A protein surface that mixes greasy and charged side chains sets a binder two tasks: to cover the nonpolar groups closely, and to offer the charges partners in place of the water they lose. The site considered here, on the HTH-type transcriptional regulator AdhR, is such a surface, mostly helical, with aromatic and aliphatic residues beside acidic and basic ones. The binder is a nanobody (VHH). All structures and binding effects described here are computed predictions, not measurements.

The target sequence is: MTTLSPAAAADRTGVSIDTLRYYEREGLIGPIRRSPGGRREYTEDDIFWIGLVTCFREAGLGIADLREFVAILRAEHSARDRVAFLRERRAALEHRVAALHRAMEVLDDKISYYGAGS

The starting nanobody is: AVQLQASGGGFVQPGGSLRLSCAASGFTSGFSAMGWFRQAPGKEREFVSSIIIFNDLTNYADSVKGRFTISRDNSKNTVYLQMNSLRAEDTATYYCAKKDFITPGSEYEYWGQGTQVTVSS

Modelled complex:
């Protein structure tokens, strides 16, 4: 299994090295493996988690919500606990998506109206 | 159950190209990686390349970087391995594999049958 240096992991995931360290400090990823020389080595699993955390952070989850999300996924709880939590988060996101769709409909109407020369 | 169908192998001269395909059926998830491994006769199976389905992040063994490219289609059910500048040492059976990230400490669990790639003058 190939591992990545901090610079390579940051490049691959699109976040800064400081963000990777922040994620580790907050318990959102890791613990990150160290080489014999003490350098961080990011595994494929780590890269996946960095991407997932980043995705949800961009979707508007705050750090406390991210910690809870990660803790549930990492804990070897029953599948029912994980599914119930995911459904609740999905429902919350559905409400946000519906609001965004309504906003996009208004924009589409205005684009059509002002683009009436089309 | 998850099933993986690898195809696209064949006989090619050094410097040539081949494109492998791996179609997945059954349960599929964005919380997975799909990848390619290869095994030459008398050698241990080795990692070649992988792609994380959720966000298309790729990884390559040093021995194939710059020559091989992994990609997938928009359905997220099929991955491809474009192999360029092939060498005799690339001769192997190539296996498609899938790993799910939600299970802690998981390994590649689902394996296709393999497709033979032979590079010889």
């Amino acid at each position: 299994m190939t591992t990545l240096s901090p610079a390579a992991a940051a490049d691959r995931t699109g976040v800064s090295i400081d963000t990777l360290r922040y994620y580790e400090r907050e318990g959102l990823i890791g613990p990150i493996r160290r080489s014999p020389g003490g350098r961080r080595e990011y595994t494929e699993d780590d890269i996946f988690w960095i991407g997932l955390v980043t995705c949800f952070r961009e979707a508007g989850l705050g750090i406390a919500d991210l910690r809870e999300f990660v803790a549930i996924l990492r804990a070897e709880h029953s599948a029912r606990d994980r599914v119930a939590f995911l459904r609740e988060r999905r429902a919350a996101l559905e409400h946000r998506v519906a609001a965004l769709h309504r906003a996009m409909e208004v924009l589409d109407d205005k684009i059509s109206y002002y683009g009436a020369g089309s | 159950a998850v099933q993986l169908q690898a195809s696209g192998g064949g006989f090619v001269q050094p410097g040539g190209s081949l494109r492998l395909s791996c179609a997945a059926s059954g349960f599929t998830s964005g919380f997975s990686a799909m990848g390619w491994f290869r095994q030459a006769p008398g050698k241990e199976r080795e990692f070649v390349s992988s792609i994380i389905i959720f966000n298309d992040l790729t990884n390559y063994a040093d021995s194939v970087k710059g020559r091989f490219t992994i990609s997938r289609d928009n359905s997220k059910n099929t991955v491809y391995l474009q192999m360029n500048s092939l060498r005799a040492e690339d001769t192997a059976t190539y296996y498609c594999a899938k790993k799910d990230f939600i299970t802690p400490g998981s390994e590649y669990e689902y394996w296709g049958q393999g497709t033979q790639v032979t590079v010889s003058s």

Residues are numbered sequentially along each chain, not by an antibody scheme. At the outset, the binder's F31 in CDR1 and I52 and F54 in CDR2 cover target I47, F48, L52 and C55. In CDR3, K99 forms salt bridges with target E44 and D45, and F101 lies against both acids and target F48. Each design is compared with its parent, the best design so far.

The mutation L57D, in CDR2, leaves predicted binding about the same. The leucine only grazes target R12, T13 and I47, whereas the aspartate rests against R12 and forms a salt bridge with it. An ion pair may gain little more than it costs to strip water from its charges. The starting nanobody remains the parent.

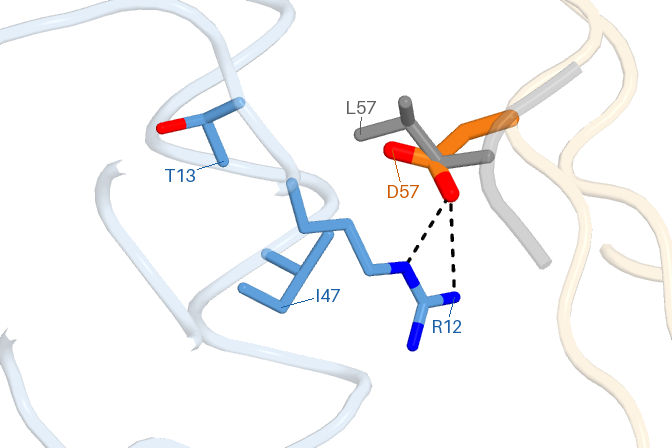
L57D beside target R12, T13 and I47, with the old side chain gray, the new one orange and target residues blue. Throughout, dashed lines are the polar contacts of just the one model drawn; only those that persist from model to model count as bonds in the text.

A design combining T58F in CDR2 with K99R, T103Y and Y108L in CDR3 comes out ahead in the prediction. Binder T103 has no steady contact, but the tyrosine reaches target L73 and R74, whose aliphatic portions suit a broad ring. Position 58 keeps its hydrogen bond to target R12, which it makes through the backbone. Binder R99 pairs with target E44 but not D45, and L108 gives up the tyrosine's contact with target M1 and hydrogen bond to E44. Elsewhere, binder F31 gains target W49 and F69, and binder I52 gains E44. The added packing plausibly outweighs the losses, though no single mutation can be credited. All four pass into the new parent.

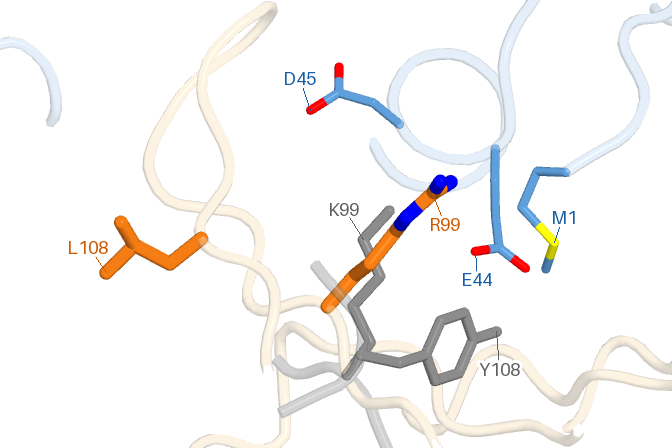
K99R and Y108L with target M1, E44 and D45.

With N59D in CDR2 and Y103T in CDR3, predicted affinity decreases. Binder D59 adds a salt bridge to target R12, which the asparagine already touches. The threonine, however, holds target L73 without reaching R74, and binder F31 loses target W49 and F69. This suggests that the tyrosine's packing is worth more than the new ion pair, but the two effects cannot be separated. Neither mutation is kept.

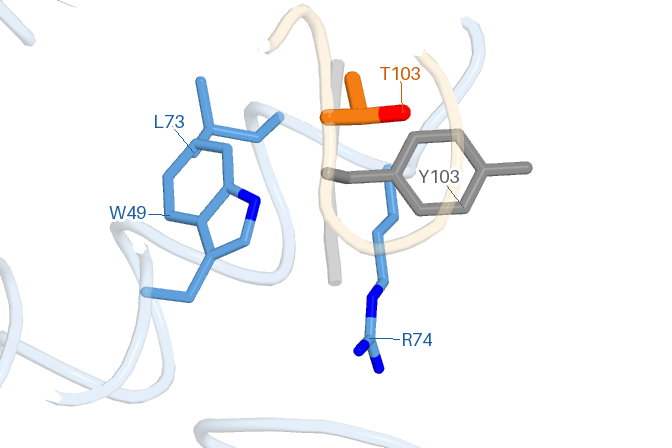
Y103T with target W49, L73 and R74.

L57E makes predicted binding far weaker. The parent's leucine lies against target R12, while the variant cannot be placed on the target with confidence. Charge alone is an unlikely cause, since aspartate is tolerated here in the starting nanobody. Glutamate's extra length or the changed parent may matter, but no contacts are available to decide. Leucine stays.

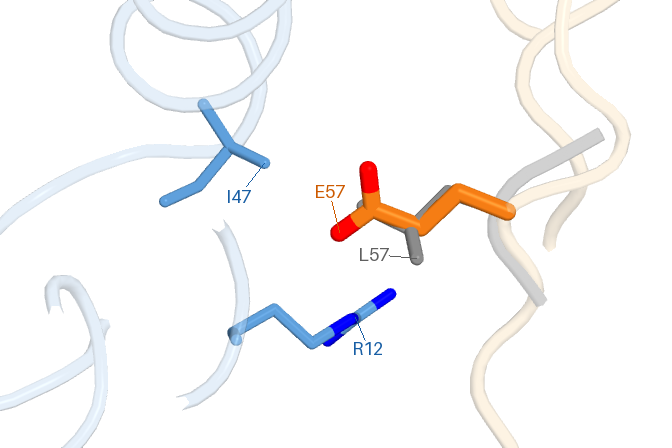
L57E, laid onto the parent's pose, with target R12 and I47.

Changing two CDR3 neighbors, Y103G and P104F, gives a design far less likely to bind, by the model. In the parent, Y103 covers target L73 and R74, and P104 sits among target L28, I29, W49 and V70. No reliable complex emerges for the variant, and it is dropped. Glycine removes a packing surface, and phenylalanine puts a bulky group in place of a compact ring that restrains the backbone, so the loop may lose both fit and stiffness.

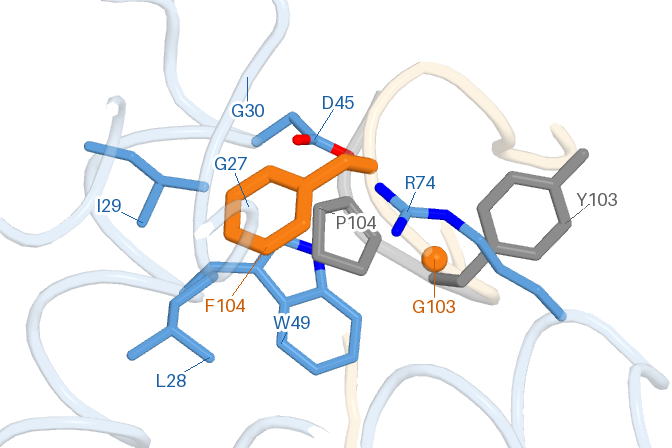
Y103G and P104F, laid onto the parent's pose, with target residues including L28, I29, W49 and R74.

Predicted affinity falls sharply with F54M in CDR2. The parent's phenyl ring lies against target F48, L52 and C55, and with methionine the binder has no well-defined position. Methionine is also nonpolar, so the patch seems to need the flat, rigid shape of the ring as well as its hydrophobicity.

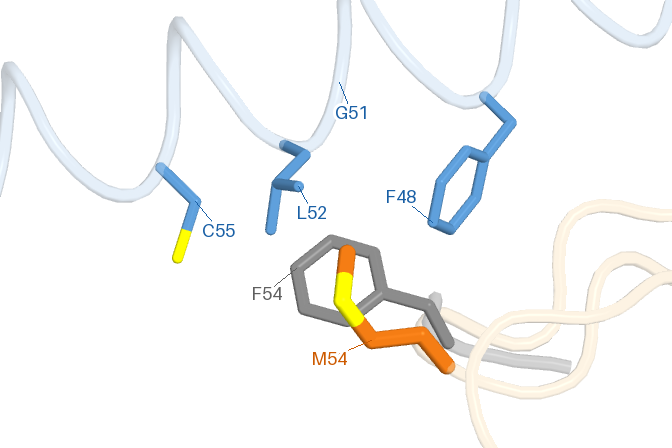
F54M with target F48, G51, L52 and C55.

At the same position, F54Q also comes out far behind in the prediction. Glutamine offers a flexible chain and a polar amide where the ring meets target F48, L52 and C55, and again the binding geometry is uncertain. Both results point to the loss of aromatic packing, and the parent keeps F54.

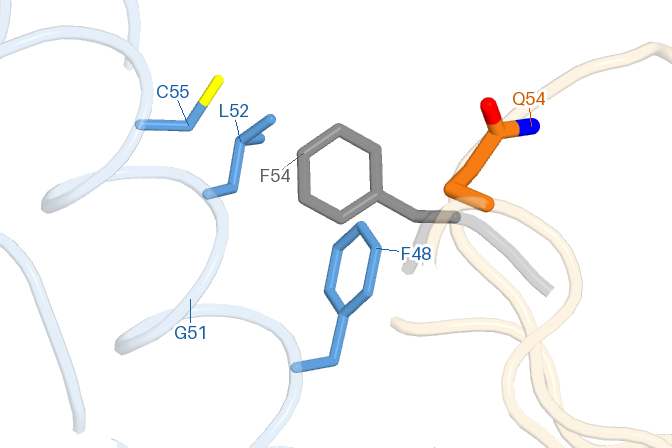
F54Q, laid onto the parent's pose, with target F48, G51, L52 and C55.

When I52Y and L57M are made together in CDR2, predicted binding is weaker. Binder Y52 preserves the isoleucine's contact with target I47 and F48 and adds hydrogen bonding to E44, including its backbone. Binder M57 touches target I47 as well as R12. Yet the hydrogen bonds from binder S50 to target E44 and from binder F58 to target R12 disappear, as does the contact of binder F47 with target M1. The larger tyrosine may make its contacts at its neighbors' expense. The parent is unchanged.

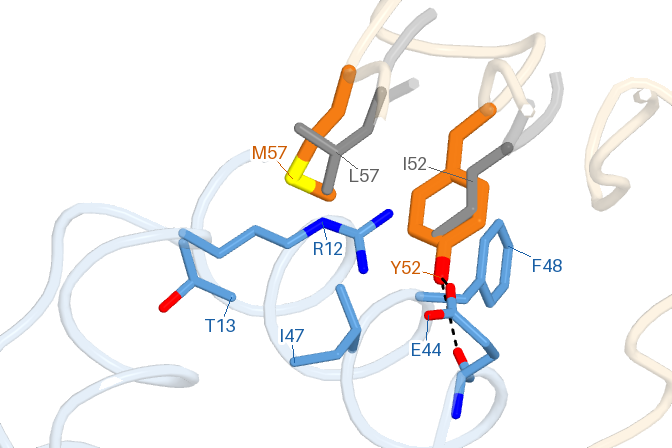
I52Y and L57M with target R12, T13, E44, I47 and F48.

Pairing L57M with F31L in CDR1 increases predicted affinity. Binder F31 touches target F48, W49, L52 and F69, whereas L31 retains only F48. The methionine rests on target R12 as the leucine does. Binder F47 also loses target M1, and binder I52 loses target E44. These contacts do not explain the gain. A smaller residue at 31 might let nearby groups settle more comfortably, but neither mutation is tested alone. Both are carried into the new parent.

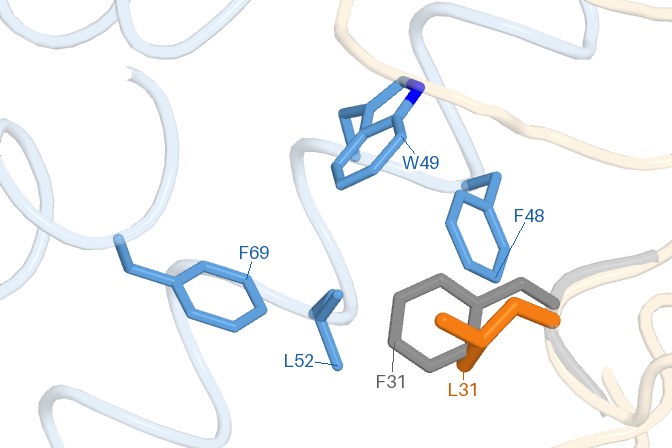
F31L with target F48, W49, L52 and F69.

By the model, R99Q in CDR3 makes the nanobody much less likely to bind. The arginine forms a salt bridge with target E44, and the variant has no dependable placement. Glutamine can donate hydrogen bonds but cannot offset the adjacent charges of target E44 and D45, which suggests that a cation matters here. Arginine is retained.

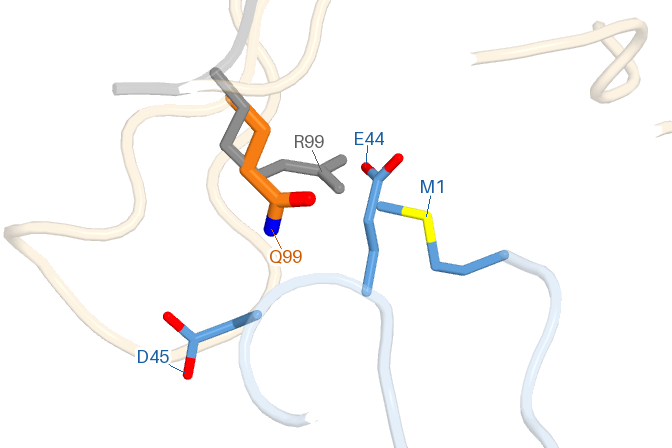
R99Q, laid onto the parent's pose, with target M1, E44 and D45.

The CDR3 mutations F101I and S106G greatly weaken predicted binding. In the parent, F101 spreads across target E44, D45, F48 and W49, while S106 merely brushes D45. The variant's interface is too uncertain to read. Replacing the broad ring with a branched chain is the likelier cause, although glycine could also loosen the loop. Both mutations are discarded.

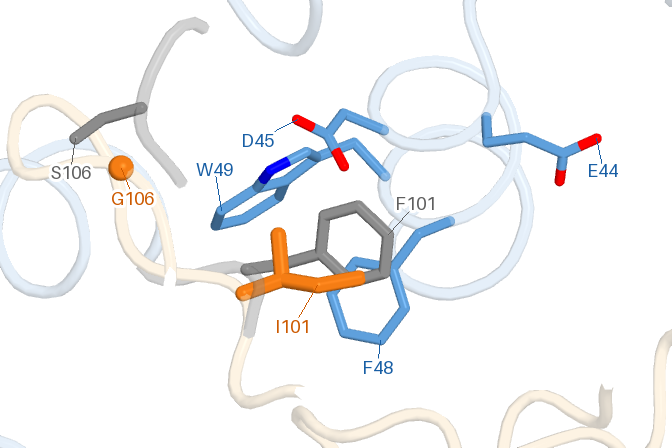
F101I and S106G with target E44, D45, F48 and W49.

G105N, also in CDR3, comes out behind in the prediction. The glycine backbone hydrogen-bonds to target D45, but the asparagine makes no lasting contact, and binder F101 and P104 both lose target W49. Binder M57 gains target T13, and binder E107 no longer sits near the like charge of D45, yet these changes do not compensate. Glycine probably permits a loop conformation that presents its neighbors to the target, and it stays.

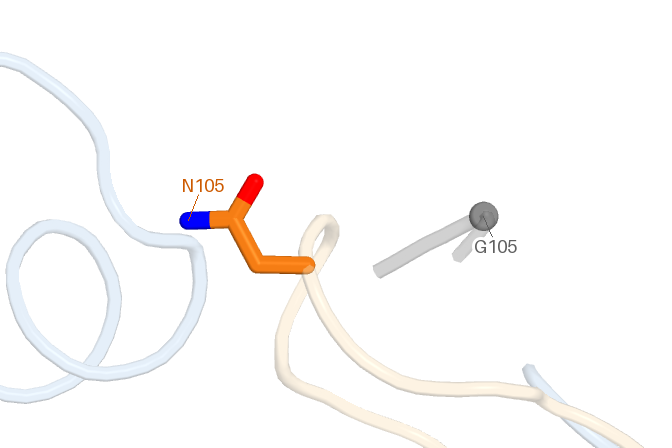
G105N, with the parent laid onto the new pose and no target residue close enough to be drawn.

For S50Y in CDR2 together with F101V in CDR3, predicted affinity decreases steeply. The parent's S50 hydrogen-bonds to target E44, and its F101 spans target E44, D45, F48 and W49. The variant yields no trustworthy arrangement and is set aside. Tyrosine may crowd the serine's place, while valine, like isoleucine, may be too small to stand in for the ring.

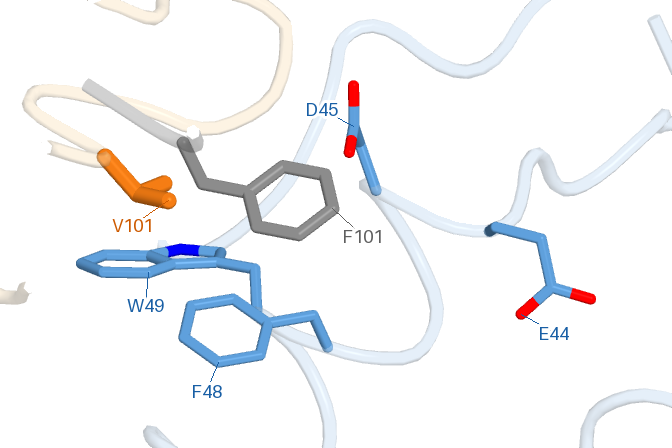
F101V with target E44, D45, F48 and W49.

A design carrying I52Y, R99M, F101W and P104F has far weaker predicted binding. The nanobody shifts on the target. Its Y52 hydrogen-bonds to target E44 and still meets I47 and F48, but M99 loses the salt bridge and finds no steady partner. Binder W101 hydrogen-bonds to target D45 and keeps F48 while losing E44 and W49. Binder F104 keeps target W49 and V70 but trades L28 and I29 for L73 and R74, and binder Y103 loses L73. Larger rings and a missing charge together appear to disturb the fit, so the parent stands.

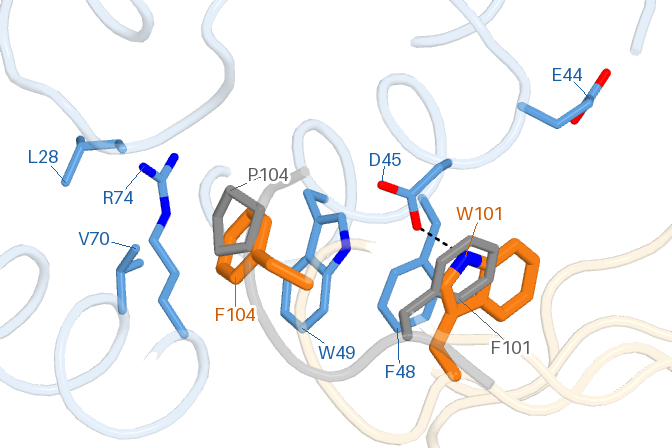
F101W and P104F with target L28, E44, D45, F48, W49, V70 and R74.

The combination of L31Y and A33D in CDR1, M57L in CDR2 and R99P in CDR3 falls far behind in the prediction. The parent's L31 touches target F48, its M57 touches target R12, and its A33 lies at the edge of target E44, the partner of binder R99. The variant's position cannot be established. Removing a cation while adding a carboxylate near E44 would be expected to cause repulsion, and proline may distort the loop. None of these mutations is kept.

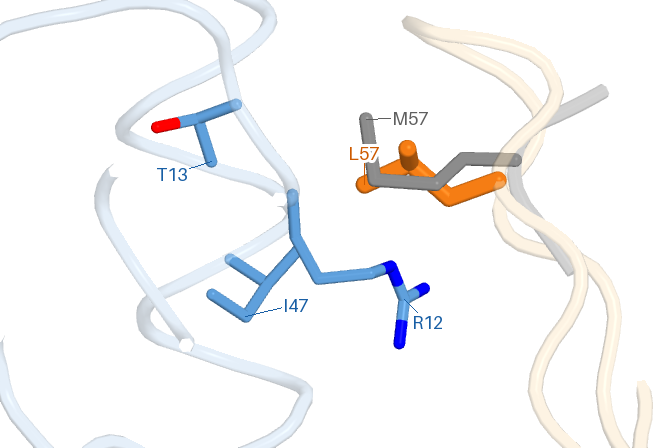
M57L, laid onto the parent's pose, with target R12, T13 and I47.

With E107K in CDR3, predicted binding is stronger. The parent's glutamate holds a negative charge close to target D45, whereas the lysine lies along D45 and forms a salt bridge with it. The gain belongs to this single mutation, probably because it removes a repulsion and adds an attraction at once. It is kept.

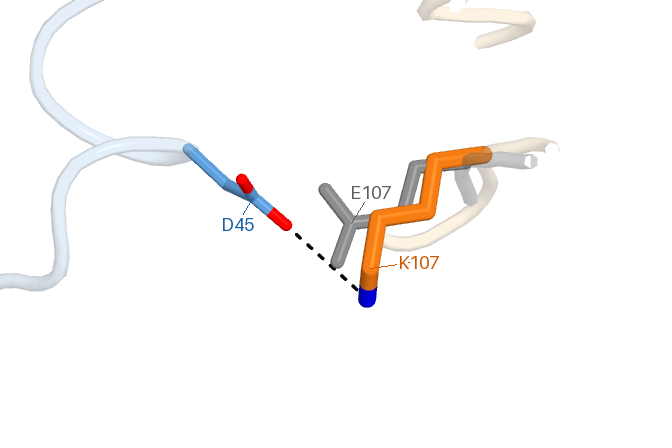
E107K with target D45.

This design is the best overall. It carries F31L, L57M, T58F, K99R, T103Y, E107K and Y108L, its interface is modelled with confidence, and its predicted binding is far stronger than that of the starting nanobody.

Its sequence is: AVQLQASGGGFVQPGGSLRLSCAASGFTSGLSAMGWFRQAPGKEREFVSSIIIFNDMFNYADSVKGRFTISRDNSKNTVYLQMNSLRAEDTATYYCAKRDFIYPGSKLEYWGQGTQVTVSS

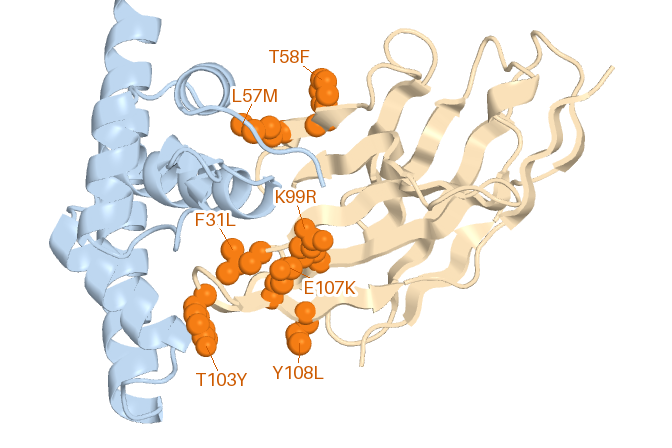
The whole final complex, with the target pale blue, the binder pale orange and side chains that differ from the start as orange spheres.

On AdhR's nonpolar surface, the predictions favor closely fitted hydrophobic side chains. The clearest case is the binder's phenylalanine at 54, against target F48, G51, L52 and C55, with aliphatic residues at binder 31 and 52 also meeting target F48. In CDR3, they favor F101 over target F48 and W49, Y103 against target L73 and R74, and compact P104 among target L28, I29, W49 and V70, although the evidence for these comes from combined mutations. Glycine is preferred at binder 105, where the best design makes a backbone hydrogen bond to target G30.

Opposite the target's acidic pair, E44 and D45, the predictions favor positive side chains at binder 99 and 107. In the best design both pair with D45, while binder N59 hydrogen-bonds to E44. Target R12 is met by packing from binder M57 and N59 and by the backbone of F58, and no design that offers it an acid improves predicted binding. The changes to avoid, by the model, are removing the rings at binder 54 or 101, neutralizing 99, leaving negative charge beside the acidic pair, and adding bulk at 105 or, less certainly, at 50, 52 and 104.